Interviewer: The target is uS8, a protein of the small ribosomal subunit, and the binder is a 94-residue minibinder.

Target sequence: MNLSDPVANMLTSIRNANMRGYKTVIFPYSVFKWQICKKLVGNNFLSQCWYDDKNRNIKVDIKYANQNSRIHQIKKISKPSQHIHWQVAELKKNCRGRGFYFISTPFGLLTHREALAKNQGGKIIFFIS

Starting binder: DEELVEELEKILEKLGKVDRDFFKNMSRDLLELIEDYREKKTLRSYLRIVKKGNYYLTDPQQEEEAPPEVEKLLEEMLKVVEEMQKKYEEEASQ

Predicted complex (target, then binder):
């Protein structure tokens, strides 16, 4: 029996579209996916996102500059079978270099930099660079 | 503010009727925190509602495909929790 992971499915769709150079990706709506998409727009990985209420889909546009997107890697970190939690000390140790870790915290979905600014650890959802 | 708390309570009562443990636990936990807030009326008890709401709204387990009507309730919950958090931050900044 396979465990469902709709966020991993969304991230795979974005990764595949990015590799093929497609502009728009469409996937089923959920509140969590929508929160992720808004964060990706705010961090310039996506140029925009829309909710298609009629079909209950999210539509996103990948941001391209100079014929290339800003997306080099997308990796789901926590899986249904294995949840990864980092405290502040682990965030400081593990979140070095380029890219963004996205973290579920008591203050919502945050990047690692936002989480550190609030002195909060949490569940590591995914990485994108 | 009591208007936002009342709105959240109505949403949680509907979510608590969904036949999945995740939503039943969410509803129970948050309704208990709302009751505590109504008794104490402190900024701290209000913040606990916001924090627990964010925990459940960003929990991958809520990600299992839910019926459209449940997803609409979660949309409403997200909006209310975000507004509650904004009001908390305004009060805390004074």
């Amino acid at each position: 029996m396979n465990l469902s992971d709709p966020v991993a499915n969304m991230l795979t769709s974005i990764r595949n579209a990015n590799m093929r150079g497609y502009k728009t990706v469409i996937f089923p709506y959920s509140v969590f996916k929508w929160q992720i998409c808004k964060k990706l727009v705010g961090n310039n990985f996506l140029s925009q996102c829309w909710y298609d209420d009629k079909n209950r889909n999210i539509k996103v546009d990948i941001k391209y500059a100079n014929q290339n997107s800003r997306i080099h890697q997308i990796k789901k970190i926590s899986k249904p079978s294995q949840h990864i939690h980092w405290q502040v000390a682990e965030l400081k140790k593990n979140c070095r270099g380029r890219g963004f870790y996205f973290i579920s915290t008591p203050f919502g979905l945050l990047t690692h930099r936002e989480a550190l600014a609030k002195n909060q650890g949490g569940k590591i959802i995914f990485f994108i660079s | 503010d009591e208007e936002l708390v009342e709105e959240l309570e109505k949403i949680l009562e509907k979510l608590g009727k969904v036949d999945r443990d995740f939503f039943k636990n969410m509803s129970r936990d948050l309704l208990e925190l709302i009751e505590d807030y109504r008794e104490k009326k402190t900024l701290r008890s209000y913040l606990r509602i916001v924090k627990k709401g964010n925990y459940y709204l960003t929990d991958p387990q809520q990600e299992e495909e839910a019926p459209p009507e449940v997803e609409k309730l979660l949309e409403e919950m997200l909006k209310v929790v975000e507004e509650m958090q904004k009001k908390y931050e305004e009060e805390a900044s004074q």

Where do they meet?

Designer: The binder's third and fourth helices and their connecting loop cover two main stretches of the target, Tyr29 to Gln35 and Ser104 to Leu109. Every structure and outcome here comes from computation, with nothing measured in an assay.

Interviewer: Start with the binder mutations p.Leu57His, p.Gln85Asp and p.Glu89Phe. Leu57's backbone hydrogen-bonds to target Gln35, while Gln85 and Glu89 graze target Phe107 and Lys118. Explain what they do to binding.

Designer: They greatly impair predicted binding. The model cannot place this mutant reliably, and no single mutation can be blamed.

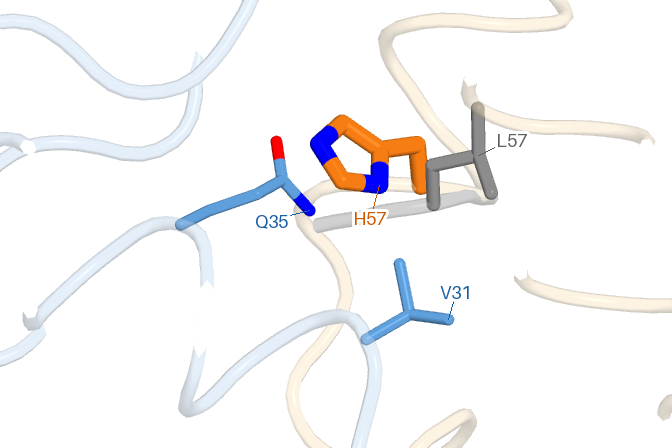
Position 57 with p.Leu57His overlaid on the earlier pose, showing the old side chain in gray, the new in orange, and target Val31 and Gln35 in blue. In every panel, a dashed line is a polar contact in that particular model; the text goes by what most predictions agree on, which may be fewer bonds.

Interviewer: Binder Lys51 rests against target Pro106 and Phe107. Any binding benefit from p.Lys51Ile?

Designer: None. It's a large predicted liability, leaving no dependable pose. Short, branched isoleucine may lack the reach to lie along those rings.

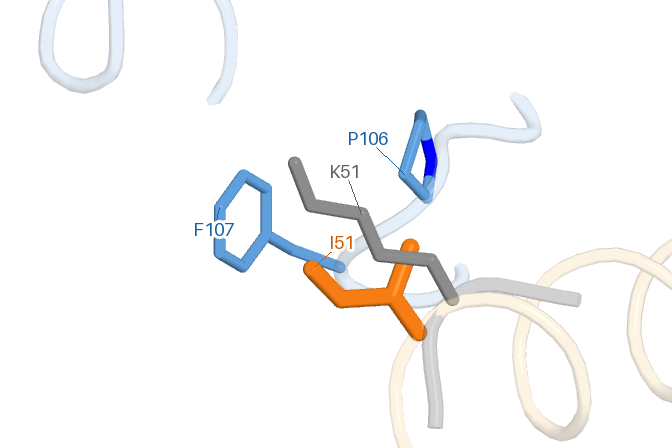
The p.Lys51Ile mutation beside target Pro106 and Phe107.

Interviewer: Tyr55, in the binder's third helix, has no lasting target contact. Judge p.Tyr55Thr: does binding drop?

Designer: No, predicted binding climbs, making this the current lead. Threonine brushes target Ser104, Thr105 and Pro106, and binder Glu63 gains a salt bridge to target Lys33, though some packing elsewhere is lost. Perhaps a smaller residue lets the helix settle against that loop.

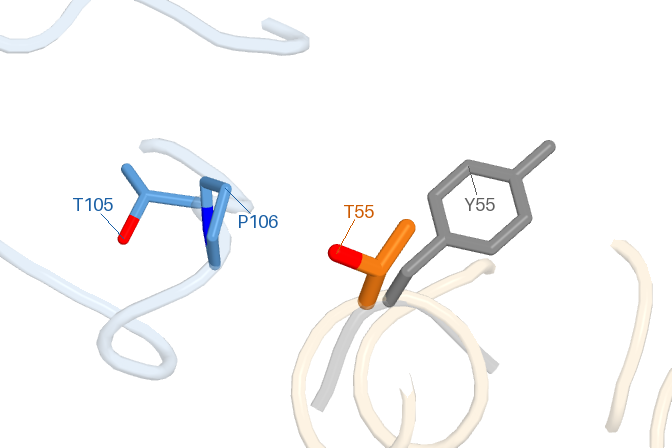
The p.Tyr55Thr mutation near target Thr105 and Pro106.

Interviewer: Binder Thr58 hydrogen-bonds to target Ser104 and nestles against it, Gly108 and Leu109. What does p.Thr58Arg do?

Designer: It severely impairs predicted binding, and no credible pose emerges. A long, charged side chain probably fits poorly in this partly hydrophobic niche.

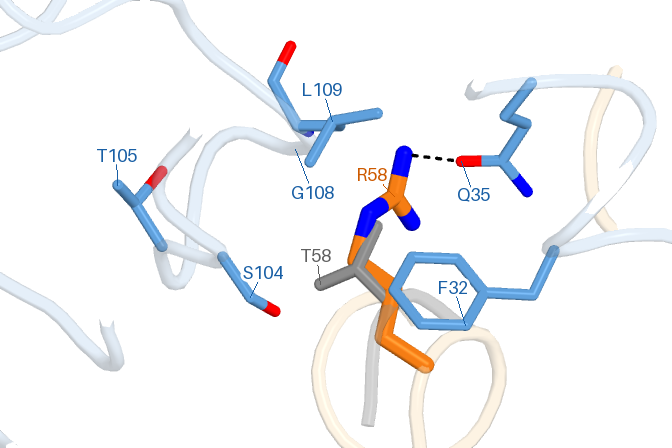
The p.Thr58Arg mutation among target Phe32, Gln35, Ser104, Gly108 and Leu109.

Interviewer: Any benefit from p.Thr58Leu, replacing that same threonine?

Designer: No predicted benefit, no harm. Leucine gives up the hydrogen bonds, keeps the packing and adds target Phe32, while binder Asp59 loses its salt bridge. Gains and losses may cancel. Thr58 stays for now.

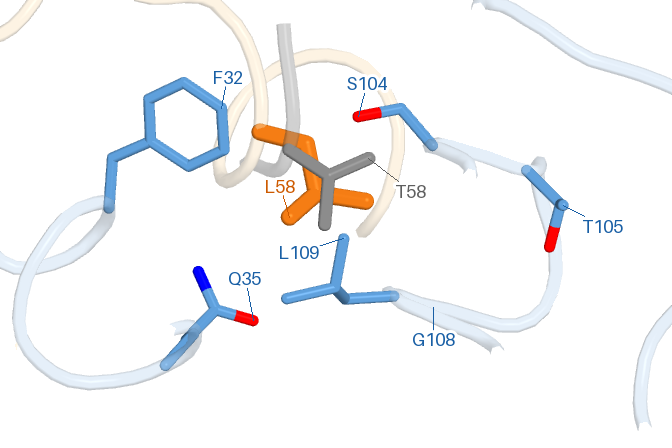
The p.Thr58Leu mutation among target Phe32, Ser104, Gly108 and Leu109.

Interviewer: In the binder's loop, Asp59 pairs with target Lys123, while Glu63 touches target Pro6, hydrogen-bonds to Ser30 and pairs with Lys33. Does binding drop with p.Asp59Lys plus p.Glu63Leu?

Designer: No, it holds steady in the prediction. Lys59 finds no partner, Leu63 meets target Val31, and binder Glu64 takes over the Pro6 and Ser30 contacts. The loop seems able to compensate for losing both salt bridges.

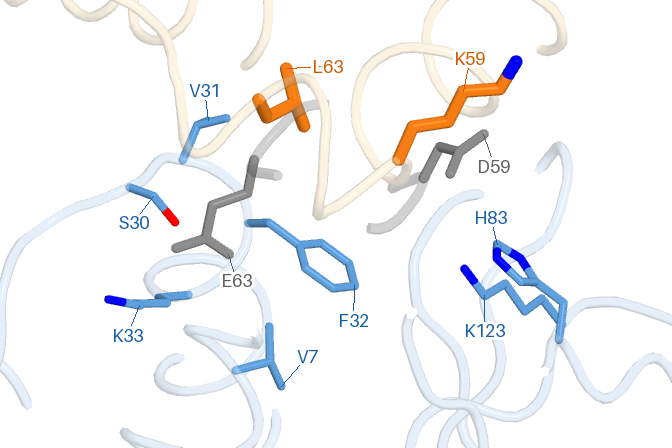
The p.Glu63Leu and p.Asp59Lys mutations with target Ser30, Val31, Lys33 and Lys123.

Interviewer: Now p.Asp59Glu changes that partner of target Lys123, and p.Glu64Lys changes a residue touching target Pro80. What's the effect?

Designer: Predicted binding is essentially unchanged. Glu59 retains the charge and the salt bridge, Lys64 has no stable contact, and binder Glu65 pairs with target Lys33. Neither mutation is kept.

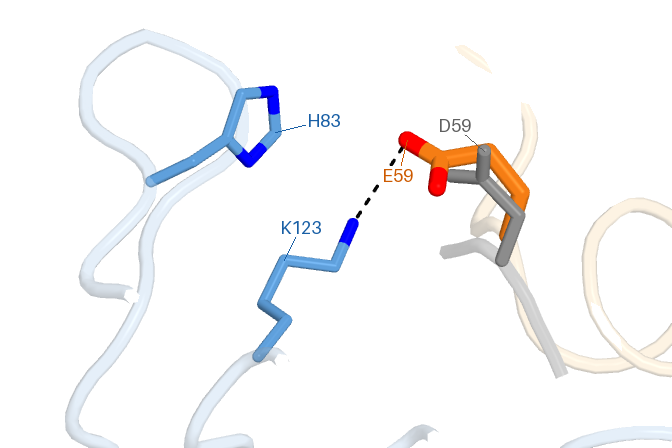
The p.Asp59Glu mutation near target His83 and Lys123.

Interviewer: Lys41 sits in another binder loop, with no regular target contact. Does p.Lys41Pro bring any benefit?

Designer: Neither benefit nor harm is predicted. Proline makes no contact either, and the loop apparently tolerates its stiffness.

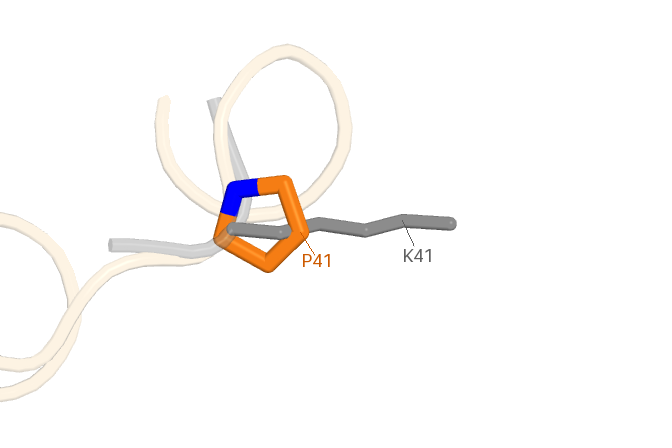
The p.Lys41Pro mutation, with no target residue close enough to show.

Interviewer: Back to binder Lys51, against target Pro106 and Phe107. Judge p.Lys51Arg: does binding fall?

Designer: No, modelled binding stays level, and lysine remains. Arginine lies on the same two rings. Given the isoleucine result, this position seems to favor a long, flexible, positively charged side chain.

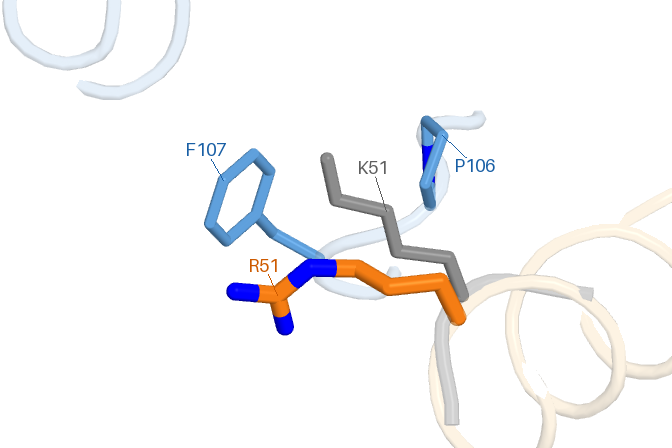
The p.Lys51Arg mutation beside target Pro106 and Phe107.

Interviewer: Explain p.Leu57Phe, p.Gln62Arg and p.Glu64Gln together. Beforehand, Leu57's backbone bonds to target Gln35, Gln62 skims target Val31 and Phe32, and Glu64 touches target Pro80.

Designer: They impair predicted binding. Phe57 trades the backbone bond for contact with Val31, Arg62 still only skims, and Gln64 bonds to target Ser4's backbone. Binder Leu74 loses Val31, so phenylalanine may be crowding it out, but this mutant can't separate the causes.

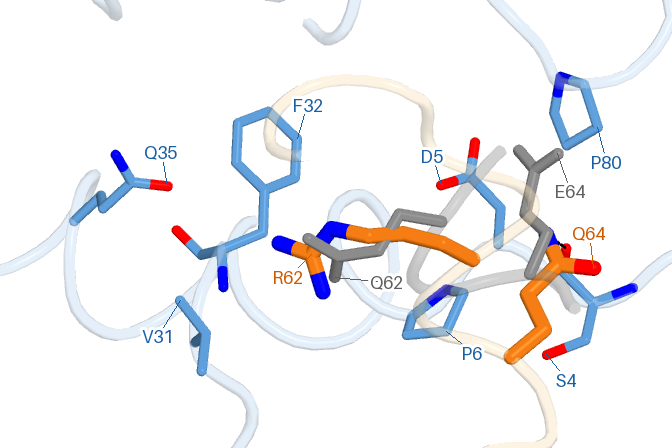
The p.Glu64Gln and p.Gln62Arg mutations with target Ser4, Val31, Phe32 and Pro80.

Interviewer: Next, p.Thr58Asp replaces the threonine bonded to target Ser104, and p.Glu71Leu replaces a glutamate that touches target Ser30 and bonds to target Val31's backbone. Any benefit?

Designer: None. The pair is a major predicted liability, with no trustworthy pose. Burying a charge at 58 could be costly, as could losing Glu71's hydrogen bond.

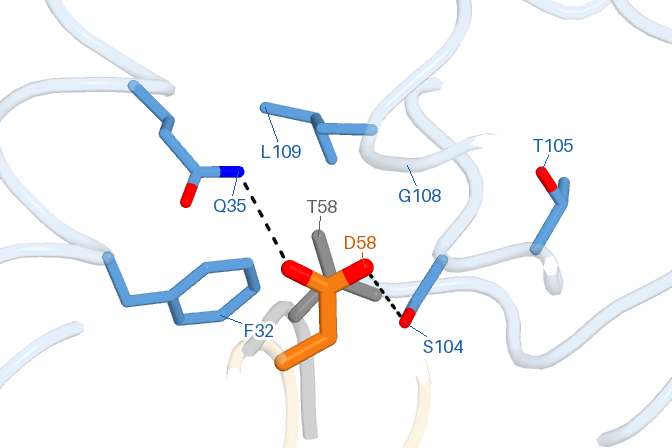
The p.Thr58Asp mutation among target Phe32, Ser104, Gly108 and Leu109.

Interviewer: Take p.Glu71Val alone, at that fourth-helix contact with target Ser30 and Val31. Does binding drop?

Designer: Yes, predicted binding drops. Valine touches target Tyr29, but its side chain cannot hydrogen-bond, and binder Asp59 and Pro60 lose contacts too. Glutamate probably helps hold the helix in position.

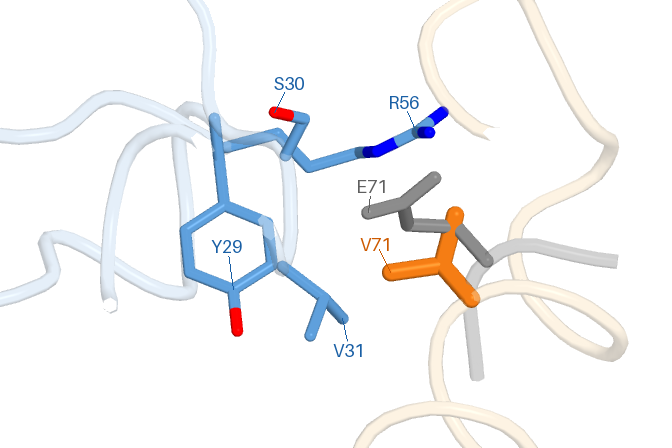
The p.Glu71Val mutation near target Tyr29, Ser30 and Val31.

Interviewer: What does p.Gln62Arg do by itself, where glutamine lightly touches target Val31 and Phe32?

Designer: It leaves predicted binding about the same and isn't kept. Arginine's contact is equally light. That suggests the earlier triple mutant's decline involves position 57 or 64, or the combination.

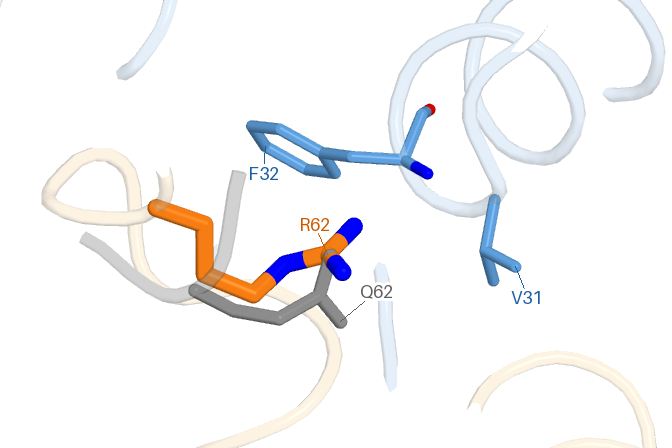
The p.Gln62Arg mutation beside target Val31 and Phe32.

Interviewer: Binder Tyr46 has no persistent target contact, and Glu75 grazes target Tyr29, Val31, Tyr51 and Arg56. Any benefit from p.Tyr46Met with p.Glu75Tyr?

Designer: Yes, a predicted benefit, and both enter the current lead. Met46 makes no contact, while Tyr75 settles against target Trp34. That aromatic packing is the likelier cause, although the pair doesn't isolate it.

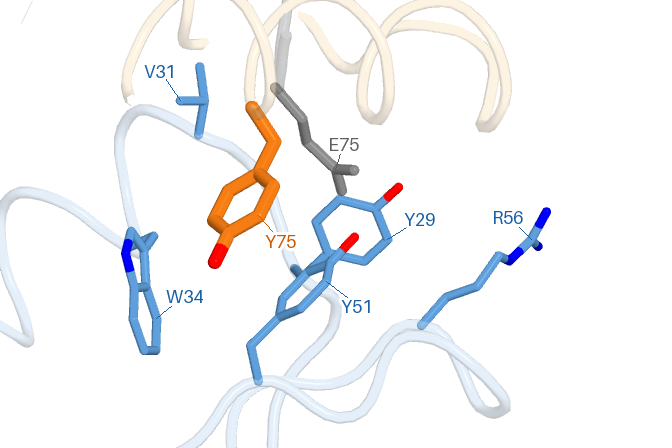
The p.Glu75Tyr mutation with target Tyr29, Val31, Trp34, Tyr51 and Arg56.

Interviewer: Judge p.Asp21Glu, p.Thr58Leu and p.Gln61Glu. Of the old residues, only Thr58 holds the target, at Ser104, Gly108 and Leu109. Does binding drop?

Designer: No, predicted binding climbs sharply, and all three join the current lead. Leu58 adds packing against target Phe32 and Gln35, and binder Gln62 now engages target Ser30 and Val31. Neither new glutamate makes a steady contact. Since leucine alone was neutral earlier, the gain may depend on its companions or the updated background.

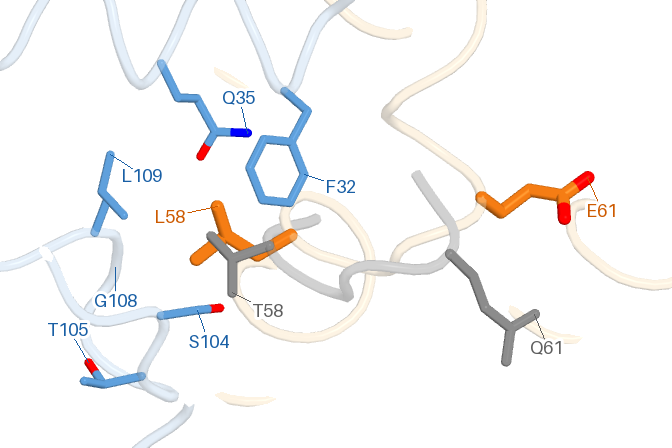
The p.Thr58Leu and p.Gln61Glu mutations with target Phe32, Gln35, Ser104, Gly108 and Leu109.

Interviewer: Binder Tyr75 lies against target Trp34. Explain the effect of p.Tyr75Glu.

Designer: It weakens predicted binding, so tyrosine stays. Glutamate loses Trp34 and only brushes target Tyr29 and Tyr51. This isolates position 75 and supports the value of ring packing there.

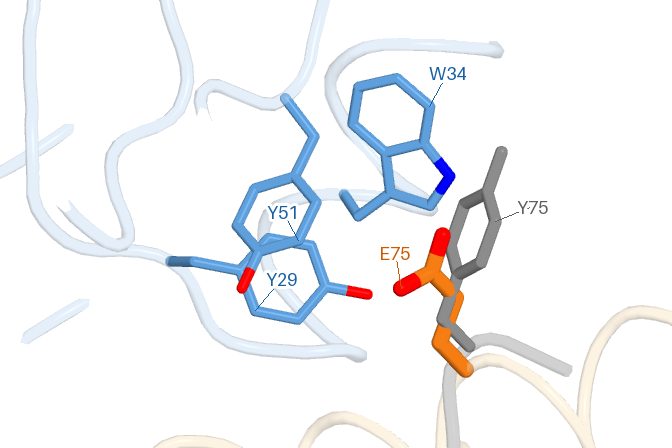
The p.Tyr75Glu mutation near target Tyr29, Trp34 and Tyr51.

Interviewer: Binder Gln62 now rests on target Val31 and Phe32, with backbone hydrogen bonds to Ser30 and Phe32. Any benefit from p.Gln62Met?

Designer: Yes, predicted binding improves, and this becomes the current lead. The contacts are the same, so they don't explain the gain, though nonpolar methionine plausibly suits valine and phenylalanine better.

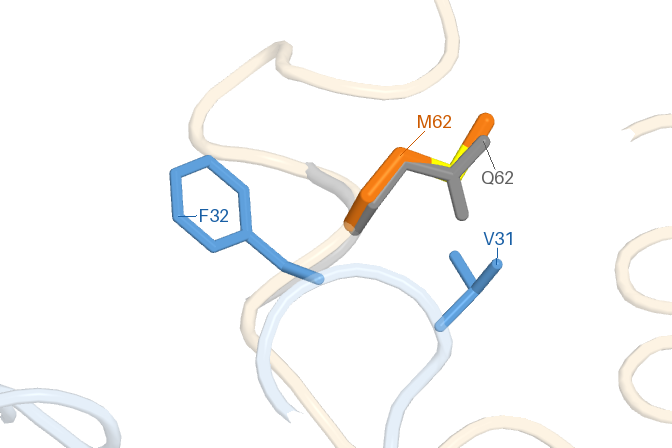
The p.Gln62Met mutation beside target Val31 and Phe32.

Interviewer: Which design comes out best overall?

Designer: That last mutant, with a confidently modelled interface and far better predicted binding than the start. It carries p.Asp21Glu, p.Tyr46Met, p.Tyr55Thr, p.Thr58Leu, p.Gln61Glu, p.Gln62Met and p.Glu75Tyr.

Final binder: DEELVEELEKILEKLGKVDREFFKNMSRDLLELIEDYREKKTLRSMLRIVKKGNTYLLDPEMEEEAPPEVEKLLYEMLKVVEEMQKKYEEEASQ

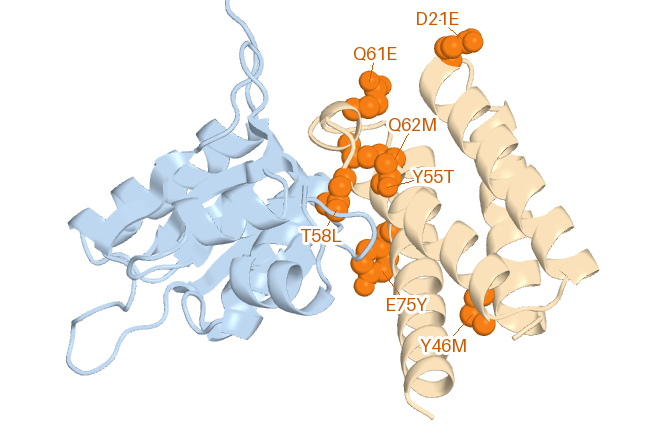
The final complex, with the target pale blue, the binder pale orange and side chains changed from the start as orange spheres.

Interviewer: So what does this target want from a binder?

Designer: The predictions favor nonpolar packing around target Val31 and Phe32, supplied by binder Leu58 and Met62, with Leu74 and Leu78 alongside, and an aromatic ring at 75 against target Trp34. They favor lysine or arginine at 51 over target Pro106 and Phe107, small threonine over tyrosine at 55, and glutamate over valine at 71. The loop's salt bridges look negotiable.

They argue against isoleucine at 51, glutamate at 75, and arginine at 58. Aspartate at 58 and aromatic rings at 57 also deserve caution, though they appear only alongside other mutations.